User: The target is a TonB family protein from Hyphomicrobiales.
Target sequence: MSGPASSAAIKFQQSLLRHVSRYQRYPNAARAMHLEGTVVTQFAMARDGTLLGVWVRTSSGQLLLDKAAIETVRRAQPLPPIPPELPDRLNIHLELEF
Starting nanobody, numbered like the target straight along the chain: QVQLVESGGGSVQAGGSLRLSCAASGSTSSIRSMAWFRQAPGKGREGVAVISLITLYADAVKGRFTISQDNAKNTLYLQMNSLKPEDTAMYYCAASPAYSLHGNRISSRAFDYWGQGTQVTVSS

Backbone model:
Amino acid sequence: MSGPASSAAIKFQQSLLRHVSRYQRYPNAARAMHLEGTVVTQFAMARDGTLLGVWVRTSSGQLLLDKAAIETVRRAQPLPPIPPELPDRLNIHLELEF
Amino acid sequence: QVQLVESGGGSVQAGGSLRLSCAASGSTSSIRSMAWFRQAPGKGREGVAVISLITLYADAVKGRFTISQDNAKNTLYLQMNSLKPEDTAMYYCAASPAYSLHGNRISSRAFDYWGQGTQVTVSS
């Protein structure tokens, strides 16, 4: 029986997106050069909100933006805890636009 | 390794319905997200729907298409209703071992495994 994702998954995704976005910064150098792009990051996290690793999965083509995306996830530590209804470790793709 | 095989494509008149299937095999327990993409001739591959932590649809298909899965059968489905000629495309199944947080669009770069595609043709 397929249906909407569980309430816990929806709330967690919304909380995680909102939390990480608070730490996103458009670097001054990139702003001055009018660089724009999308970075797909991949990160692993544990239930207690610990960041286990973060990588650029898909580059924006701009090293400044790629680095900014990685630093966004790192600055966002500790991440929101994973609720008990979900796995105790998650490997997540997060798309960041600049 | 994960293998994906699509089926259920075909020709249909506008307003009709089709149901696509994507059978997954191999290390299927490692899959965390699955999606449908489509590519019309001469155009880029675009995301249609993704099922991950939550379900997302492209604006062009909202209210007409429904993505679903049957974990017991390791099969992903796309129910396509109220089909239009602009839905004509090769449809691809995709999968990833990571959950995806997609803001407002579905990126093909988030997916590791791809099927061969199944053709959908909608005549007016």
């Amino acid at each position: 029986m397929s249906g909407p994702a569980s309430s816990a998954a929806i709330k967690f995704q919304q909380s995680l997106l909102r939390h990480v976005s608070r730490y996103q910064r458009y670097p001054n150098a990139a702003r001055a050069m009018h660089l724009e792009g999308t970075v797909v990051t991949q990160f692993a996290m544990a239930r207690d909100g610990t960041l286990l690793g973060v990588w650029v999965r898909t580059s924006s083509g701009q090293l400044l933006l790629d680095k900014a995306a990685i630093e966004t996830v790192r600055r966002a530590q500790p991440l929101p805890p994973i609720p008990p209804e979900l796995p105790d470790r998650l490997n997540i793709h997060l798309e960041l636009e600049f | 390794q994960v293998q994906l095989v699509e089926s259920g494509g075909g020709s249909v008149q506008a307003g009709g319905s089709l149901r696509l299937s994507c059978a997954a095999s191999g290390s299927t327990s490692s899959i965390r997200s699955m999606a449908w993409f489509r590519q019309a001739p001469g155009k880029g591959r675009e995301g249609v729907a993704v099922i991950s932590l939550i379900t997302l649809y492209a604006d062009a298909v909202k209210g007409r298409f429904t993505i679903s899965q049957d974990n017991a059968k390791n099969t992903l489905y796309l129910q396509m209703n109220s089909l239009k000629p602009e839905d004509t495309a090769m449809y691809y199944c995709a999968a990833s071992p990571a959950y995806s947080l997609h803001g407002n669009r579905i990126s093909s770069r988030a997916f590791d495994y791809w099927g061969q595609g199944t053709q959908v043709t909608v005549s007016s």
Every structure and every binding outcome here is computed; no experiment stands behind either.

User: Call the best design so far the parent. Step 1 makes L53R + P97I. In the parent, the binder's L53 (CDR2) lightly touches the target's A5, A9 and Q13, and P97 (CDR3) grazes the target's N91. Is the interaction likely to be reinforced?

Expert: No, it is likely undermined, and the predicted loss is large. The variant has no reliable modelled pose, so there are no new contacts to read. R53 would bring a charge close to the nonpolar A5 and A9, which may be part of the problem, but P97I could matter too. The parent stays.

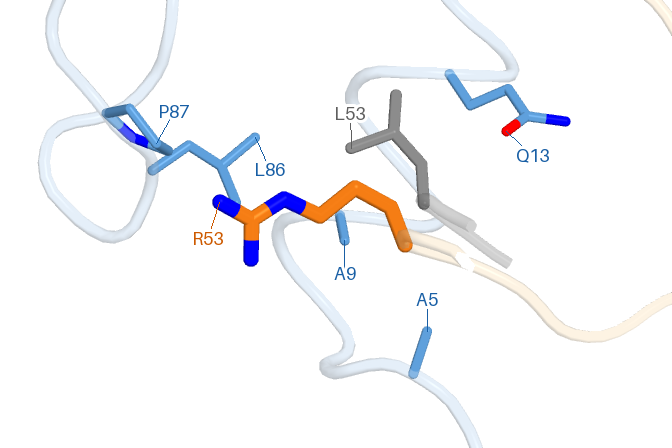
L53R laid onto the parent's pose, with the old side chain gray, the new one orange, and the target's A5, A9, Q13, L86 and P87 blue. Only one of the repeated predictions is pictured each time, with dashes for its possible hydrogen bonds; a bond that most other predictions lack is treated as absent in the text.

User: Step 2 is A98Q + R105N, both in CDR3. A98 sits against the target's N91, I92 and H93, and R105 forms salt bridges with its E95 and E97. What is the verdict?

Expert: Detrimental, by a wide predicted margin. Again the model settles on no trustworthy pose. N105 is uncharged, so it cannot replace the salt bridges to two acidic residues; that probably hurts, though A98Q may share the blame. Neither mutation is kept.

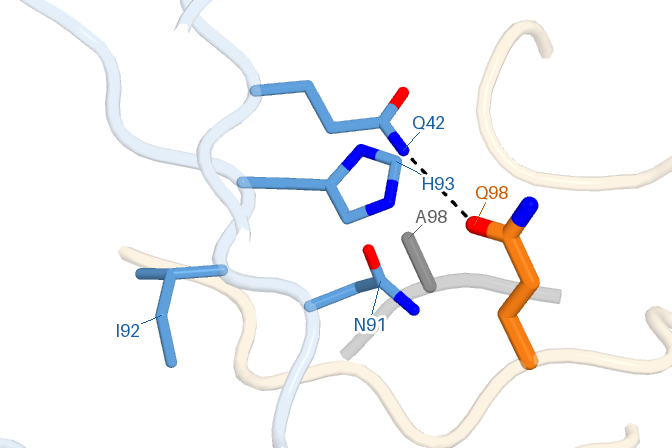
A98Q beside the target's Q42, N91, I92 and H93.

User: Step 3 pairs L53Q with N104T. L53 has the same light contacts with the target's A5, A9 and Q13, while N104 (CDR3) has no steady contact with the target. Would this be worth keeping for binding?

Expert: No, binding is predicted to decline sharply. The pose is too uncertain to show what Q53 or T104 does. Perhaps a polar side chain suits the surroundings of A5 and A9 less well than leucine does, but the two mutations are not separated. The parent is unchanged.

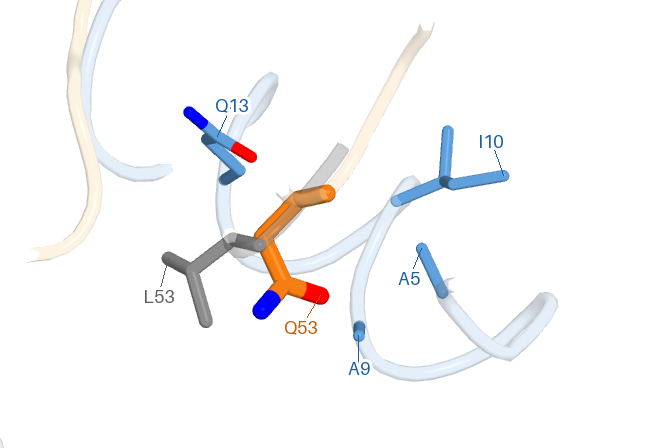
L53Q beside the target's A5, A9, I10 and Q13.

User: Step 4 is A98S + R105K. The old residues are those of step 2: A98 against the target's N91, I92 and H93, and R105 bridging to E95 and E97. How would you characterise the effect?

Expert: Unfavourable: predicted binding suffers, plainly. No dependable pose emerges here either. K105 keeps the positive charge, so loss of charge cannot be the reason, and the contacts don't supply another. Both mutations are dropped.

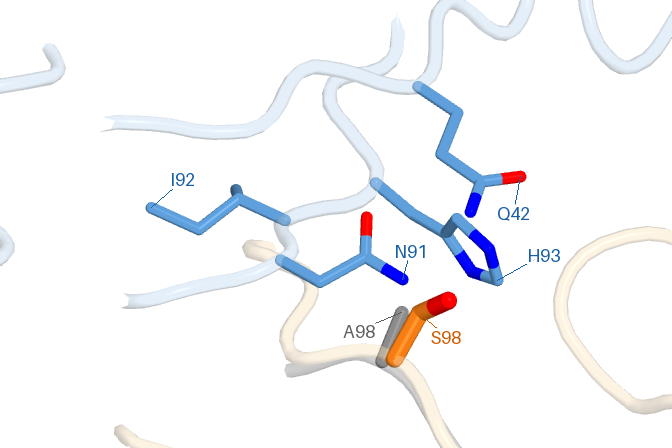
A98S laid onto the parent's pose, near the target's Q42, N91, I92 and H93.

User: Step 5 makes H102I + A110L in CDR3. H102 has no steady contact with the target, and A110 offers a backbone hydrogen bond to the target's H93. Is this variant a stronger binder than the parent, or a weaker one?

Expert: A stronger binder, by a large predicted margin. L110 keeps the backbone bond to H93 and now also rests against V40 and H93, while the backbone of I102 hydrogen-bonds to Q13. Elsewhere, the binder's L53 reaches F12 and L86, and its S96 hydrogen-bonds to H93. The larger nonpolar side chain of L110 probably suits V40, though the pair is only seen together. Both mutations carry forward.

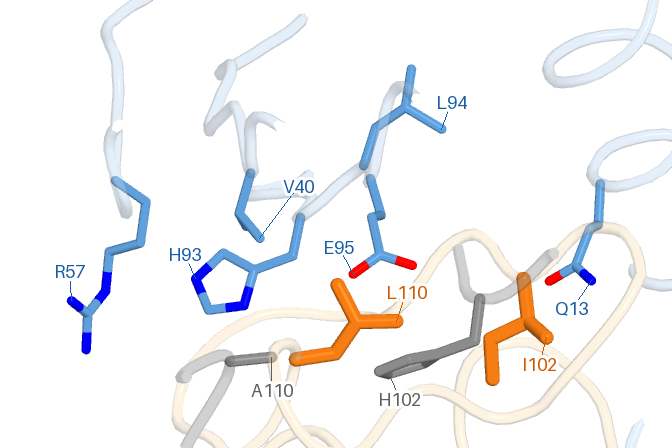
A110L and H102I beside the target's Q13, V40, R57, H93, L94 and E95.

User: Step 6 is A98Y + S107T, again in CDR3. A98 lies against the target's N91, I92 and H93, and S107 hydrogen-bonds to its E95. Is the interaction likely to be reinforced?

Expert: No, likely undermined, to a plain degree. Y98 touches Q42, N91 and H93 but no longer I92. T107 keeps the bond to E95 and adds contact with it, while L53 loses L86. Tyrosine is much bulkier than alanine and may fit poorly, but these contacts don't settle the matter. The parent stays.

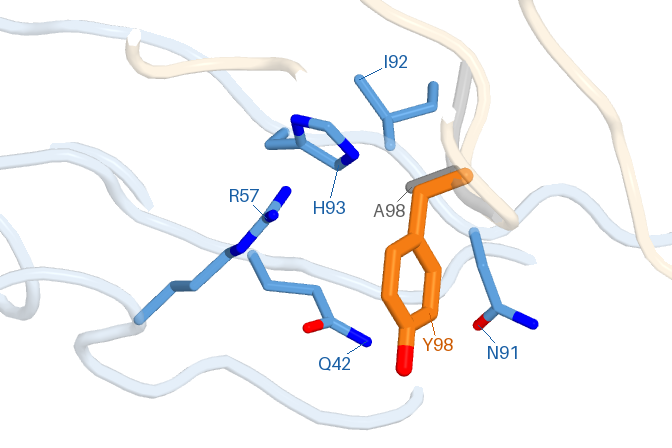
A98Y beside the target's Q42, R57, N91, I92 and H93.

User: Step 7 joins L56Q in CDR2 to S100A in CDR3. L56 brushes the target's Q13, and S100 brushes Q13 and H93. What is the verdict?

Expert: Beneficial: the model predicts better binding. Q56 hydrogen-bonds to Q13, and A100 keeps only a slight touch on H93. L110 also gains contact with L94 and E95. A polar side chain facing the polar Q13 is a reasonable explanation, but S100A came along with it. Both mutations join the parent.

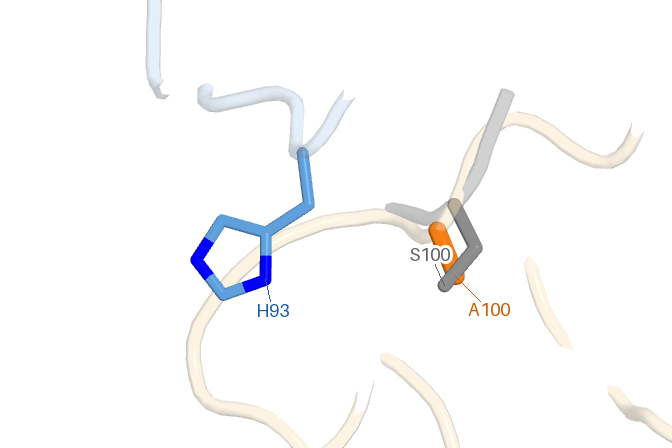
S100A beside the target's H93.

User: Step 8 is I54D + Y99R. I54 (CDR2) sits against the target's A5, A9, I10 and Q13. Y99 (CDR3) lies on L90 and shares backbone-to-backbone hydrogen bonds with N91 and H93. Would this be worth keeping?

Expert: No, predicted binding declines steeply, and no convincing pose is left to inspect. D54 would put a negative charge against the largely nonpolar A5, A9 and I10, a likely mismatch. Y99R may contribute as well. Neither is adopted.

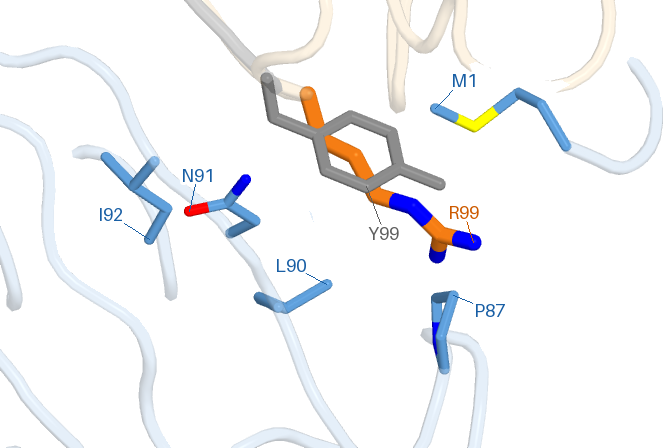
Y99R laid onto the parent's pose, near the target's M1, P87, L90, N91 and I92.

User: Step 9 makes Q56L + A98P. Q56 hydrogen-bonds to the target's Q13, and A98 rests against N91, I92 and H93. What is the effect on binding?

Expert: Neutral: predicted binding is about the same. L56 only brushes Q13, while P98 keeps all three of A98's contacts and adds Q42. R105 gains a salt bridge with E97, and R109 loses a hydrogen bond to the backbone of T38. Gains and losses may simply offset one another. The parent is kept as it was, with Q56 and A98.

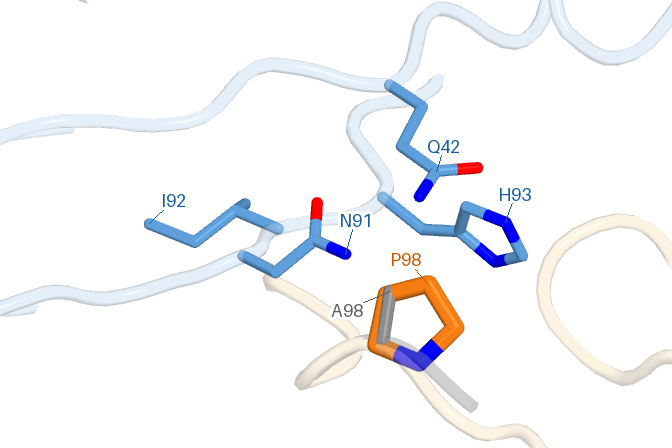
A98P beside the target's Q42, N91, I92 and H93.

User: Step 10 is Q56R + Y99W. Q56 bonds to the target's Q13; Y99 lies on L90, with its backbone bonded to N91 and H93. Is this a stronger binder than the parent, or a weaker one?

Expert: A weaker one, the predictions say, by a plain margin. R56 merely grazes Q13, while W99 reproduces every contact of Y99. The lost Q56 bond is not a sufficient reason, since step 9 lost it at no predicted cost. The contacts leave this result unexplained, and the parent stands.

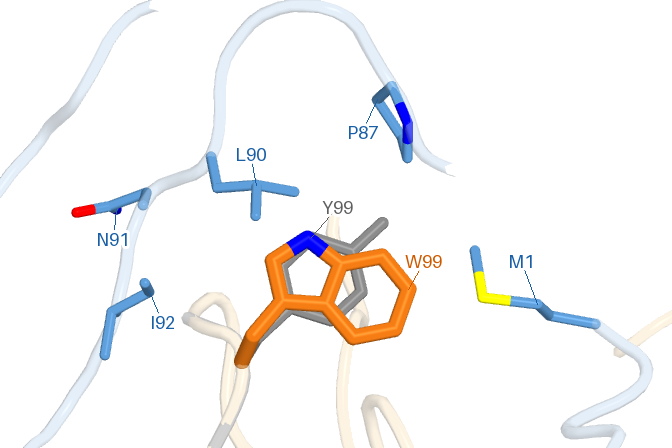
Y99W beside the target's M1, P87, L90, N91 and I92.

User: Step 11 pairs I54V with I102F. I54 touches the target's A5, A9, I10 and Q13, and the backbone of I102 hydrogen-bonds to Q13. Is the interaction likely to be reinforced?

Expert: No, it is likely undermined, again plainly. V54 keeps A9 and I10 but loses A5 and Q13. F102 lightly meets Q13 and L17 without the backbone bond. L53 gives up L86, and L110 trades L94 for V40, while R105 gains a salt bridge with E97. Losing the backbone bond to Q13 may matter most, but that is an inference from a paired change. The parent stays.

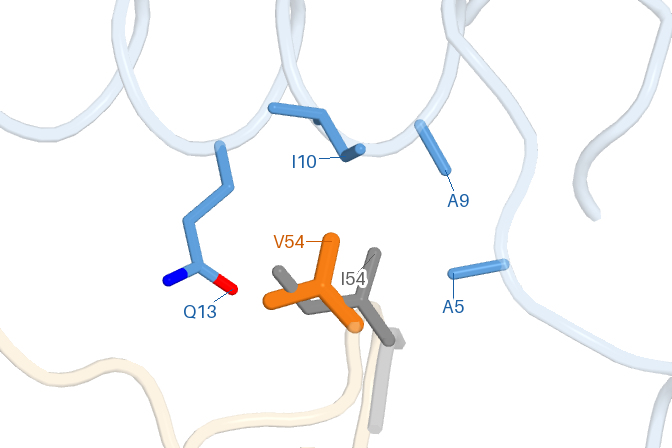
I54V beside the target's A5, A9, I10 and Q13.

User: Step 12 is P97L + D112Y in CDR3. P97 just touches the target's N91, and D112 forms a salt bridge with its R57. What is the verdict?

Expert: Beneficial, with a plain predicted gain. L97 has no steady contact. Y112 gives up the salt bridge but lies against R57 and H93 and hydrogen-bonds to T58. L110 swaps L94 for V40, and R109 loses its bond to the backbone of T38. The broad aromatic side chain of Y112 probably makes up for the lost charge pair, though P97L is not ruled out as a contributor. Both mutations carry forward.

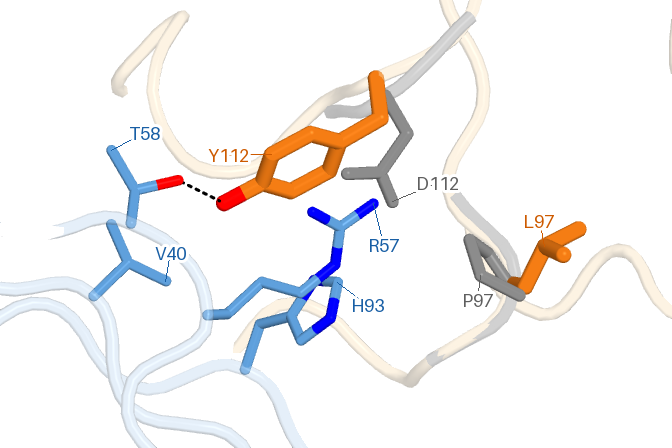
D112Y and P97L beside the target's V40, R57, T58 and H93.

User: Step 13 makes I54A + Y99A. I54 covers the target's A5, A9, I10 and Q13; Y99 lies on L90 and has backbone bonds with N91 and H93. Would these be worth keeping?

Expert: No, binding is predicted to decline greatly. A54 reaches only I10, and A99 just skims N91, without its backbone bonds. I102 also loses its bond to Q13, and Y112 its bond to T58. Alanine is probably too small to fill either place, though the two losses cannot be weighed separately. The parent is unchanged.

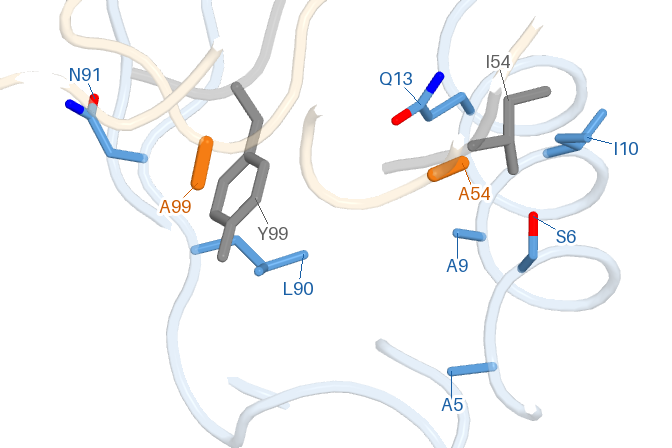
I54A and Y99A beside the target's A5, S6, A9, I10, Q13, L90 and N91.

User: Step 14 is A100Q + L110F. A100 slightly touches the target's Q13 and H93. L110 sits against V40, H93 and E95, with a backbone bond to H93. How would you characterise the effect?

Expert: Unfavourable: predicted binding suffers badly. Yet Q100 rests on H93 and hydrogen-bonds to it, F110 touches V40, H93, L94 and E95, and Y112 gains a bond to R57. On the other side, F110 loses the backbone bond to H93, and S96 loses its bond there too. With gains and losses mixed, the contacts don't account for so large a drop. L110 and A100 remain.

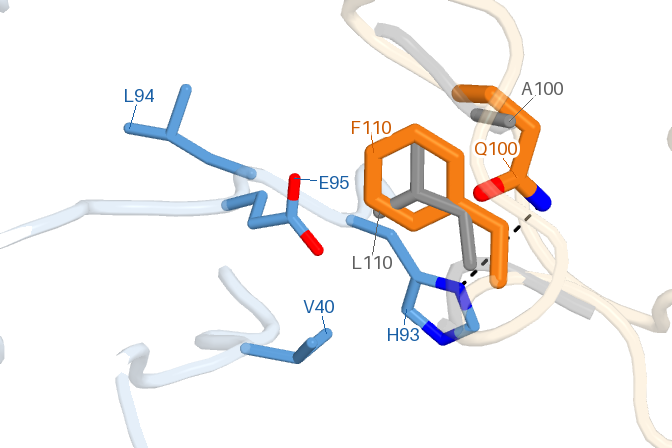
L110F and A100Q beside the target's V40, H93, L94 and E95.

User: Step 15 is I54V + I102T. I54 again touches the target's A5, A9, I10 and Q13, and the backbone of I102 bonds to Q13. Is this a stronger binder than the parent, or a weaker one?

Expert: Neither; it is predicted to bind about equally well. V54 retains all four contacts, T102 retains the backbone bond, and L110 gains L94. Valine is nonpolar like isoleucine, which probably explains why it is tolerated here. With no clear gain, the parent keeps I54 and I102.

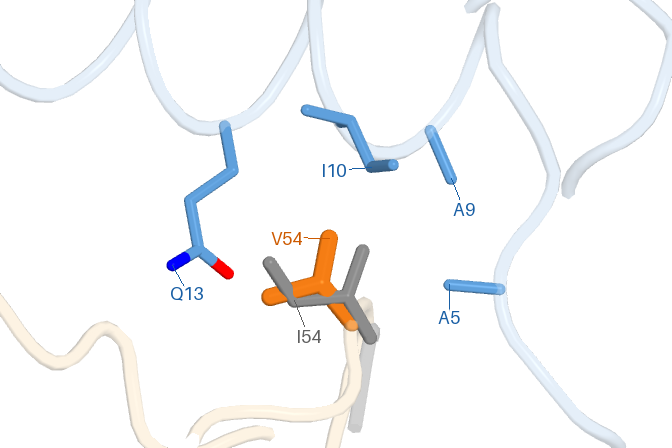
I54V beside the target's A5, A9, I10 and Q13.

User: Step 16 joins T55P in CDR2 to L110F. T55 lightly touches the target's A5; L110 contacts V40, H93 and E95 and has its backbone bond to H93. Is the interaction likely to be reinforced?

Expert: No, likely undermined, with a large predicted loss. P55 sits more fully against A5, and F110 adds L94 while keeping the backbone bond. Nothing in these contacts explains the drop. L110F is common to this step and step 14, which makes it suspect, but it had a different partner each time and was never tested alone. The parent stays.

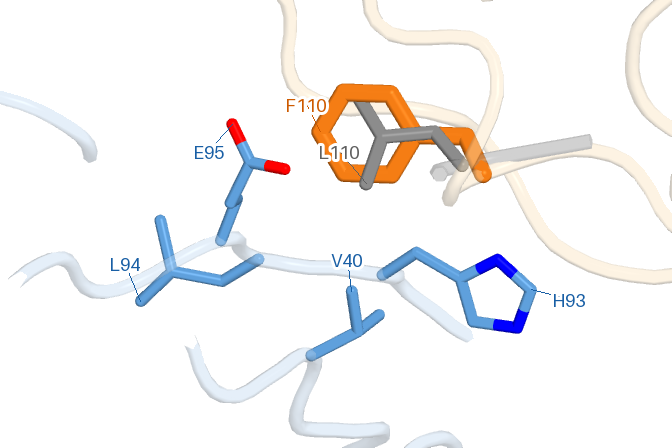
L110F beside the target's V40, H93, L94 and E95.

User: Which design is the best overall, and how does it differ from the start?

Expert: It is the parent left by step 12, carrying H102I + A110L + L56Q + S100A + P97L + D112Y. It is predicted to bind far better than the start.
Final design: QVQLVESGGGSVQAGGSLRLSCAASGSTSSIRSMAWFRQAPGKGREGVAVISLITQYADAVKGRFTISQDNAKNTLYLQMNSLKPEDTAMYYCAASLAYALIGNRISSRLFYYWGQGTQVTVSS

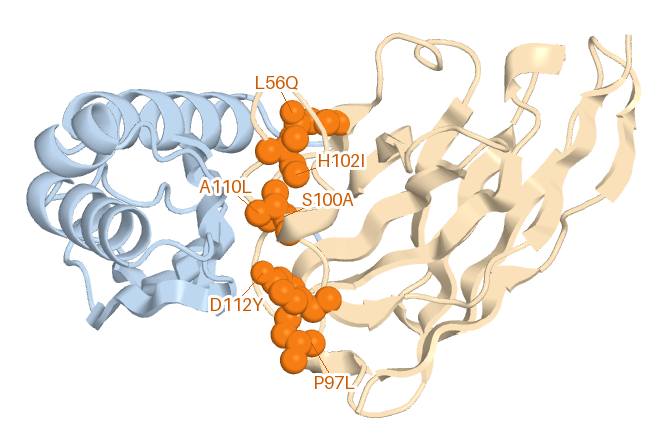
The whole final complex, with the target pale blue, the binder pale orange, and the side chains that differ from the start shown as orange spheres.

User: So what does this target want from a binder?

Expert: The predictions favor a nonpolar CDR2 contact joined to a CDR3 that runs along the target's N91 to E95.

In CDR2, position 54 wants a nonpolar side chain big enough to cover A5, A9, I10 and Q13. Isoleucine does this, and valine can; alanine and aspartate came with large losses, each alongside a change at Y99. L53, which reaches F12, L86 and L90 in the final design, is best left as leucine, since arginine and glutamine both came with large losses, though never alone. Q56 bonds to Q13 but looks helpful rather than essential.

In CDR3, Y99 is worth keeping for its contact with L90 and its backbone bonds to N91 and H93. L101, never varied, touches Q13, L16, L17 and I92 and also bonds to H93 through its backbone. Position 98 favors a small residue: alanine works and proline is tolerated, while glutamine, serine and tyrosine came in weaker pairs. Position 102 seems to need its backbone bond to Q13 more than any one side chain. Leucine is the best residue seen at 110, and phenylalanine is a risk even where it adds contacts. Y112 suits R57, H93 and T58.

The acidic E95 favors partners such as R109, which forms a salt bridge with it, and S107, which hydrogen-bonds to it. Avoid placing charge against the nonpolar helix residues, and don't judge a mutation by its number of contacts alone. Most of these lessons come from paired mutations, so single changes would be the natural way to test them.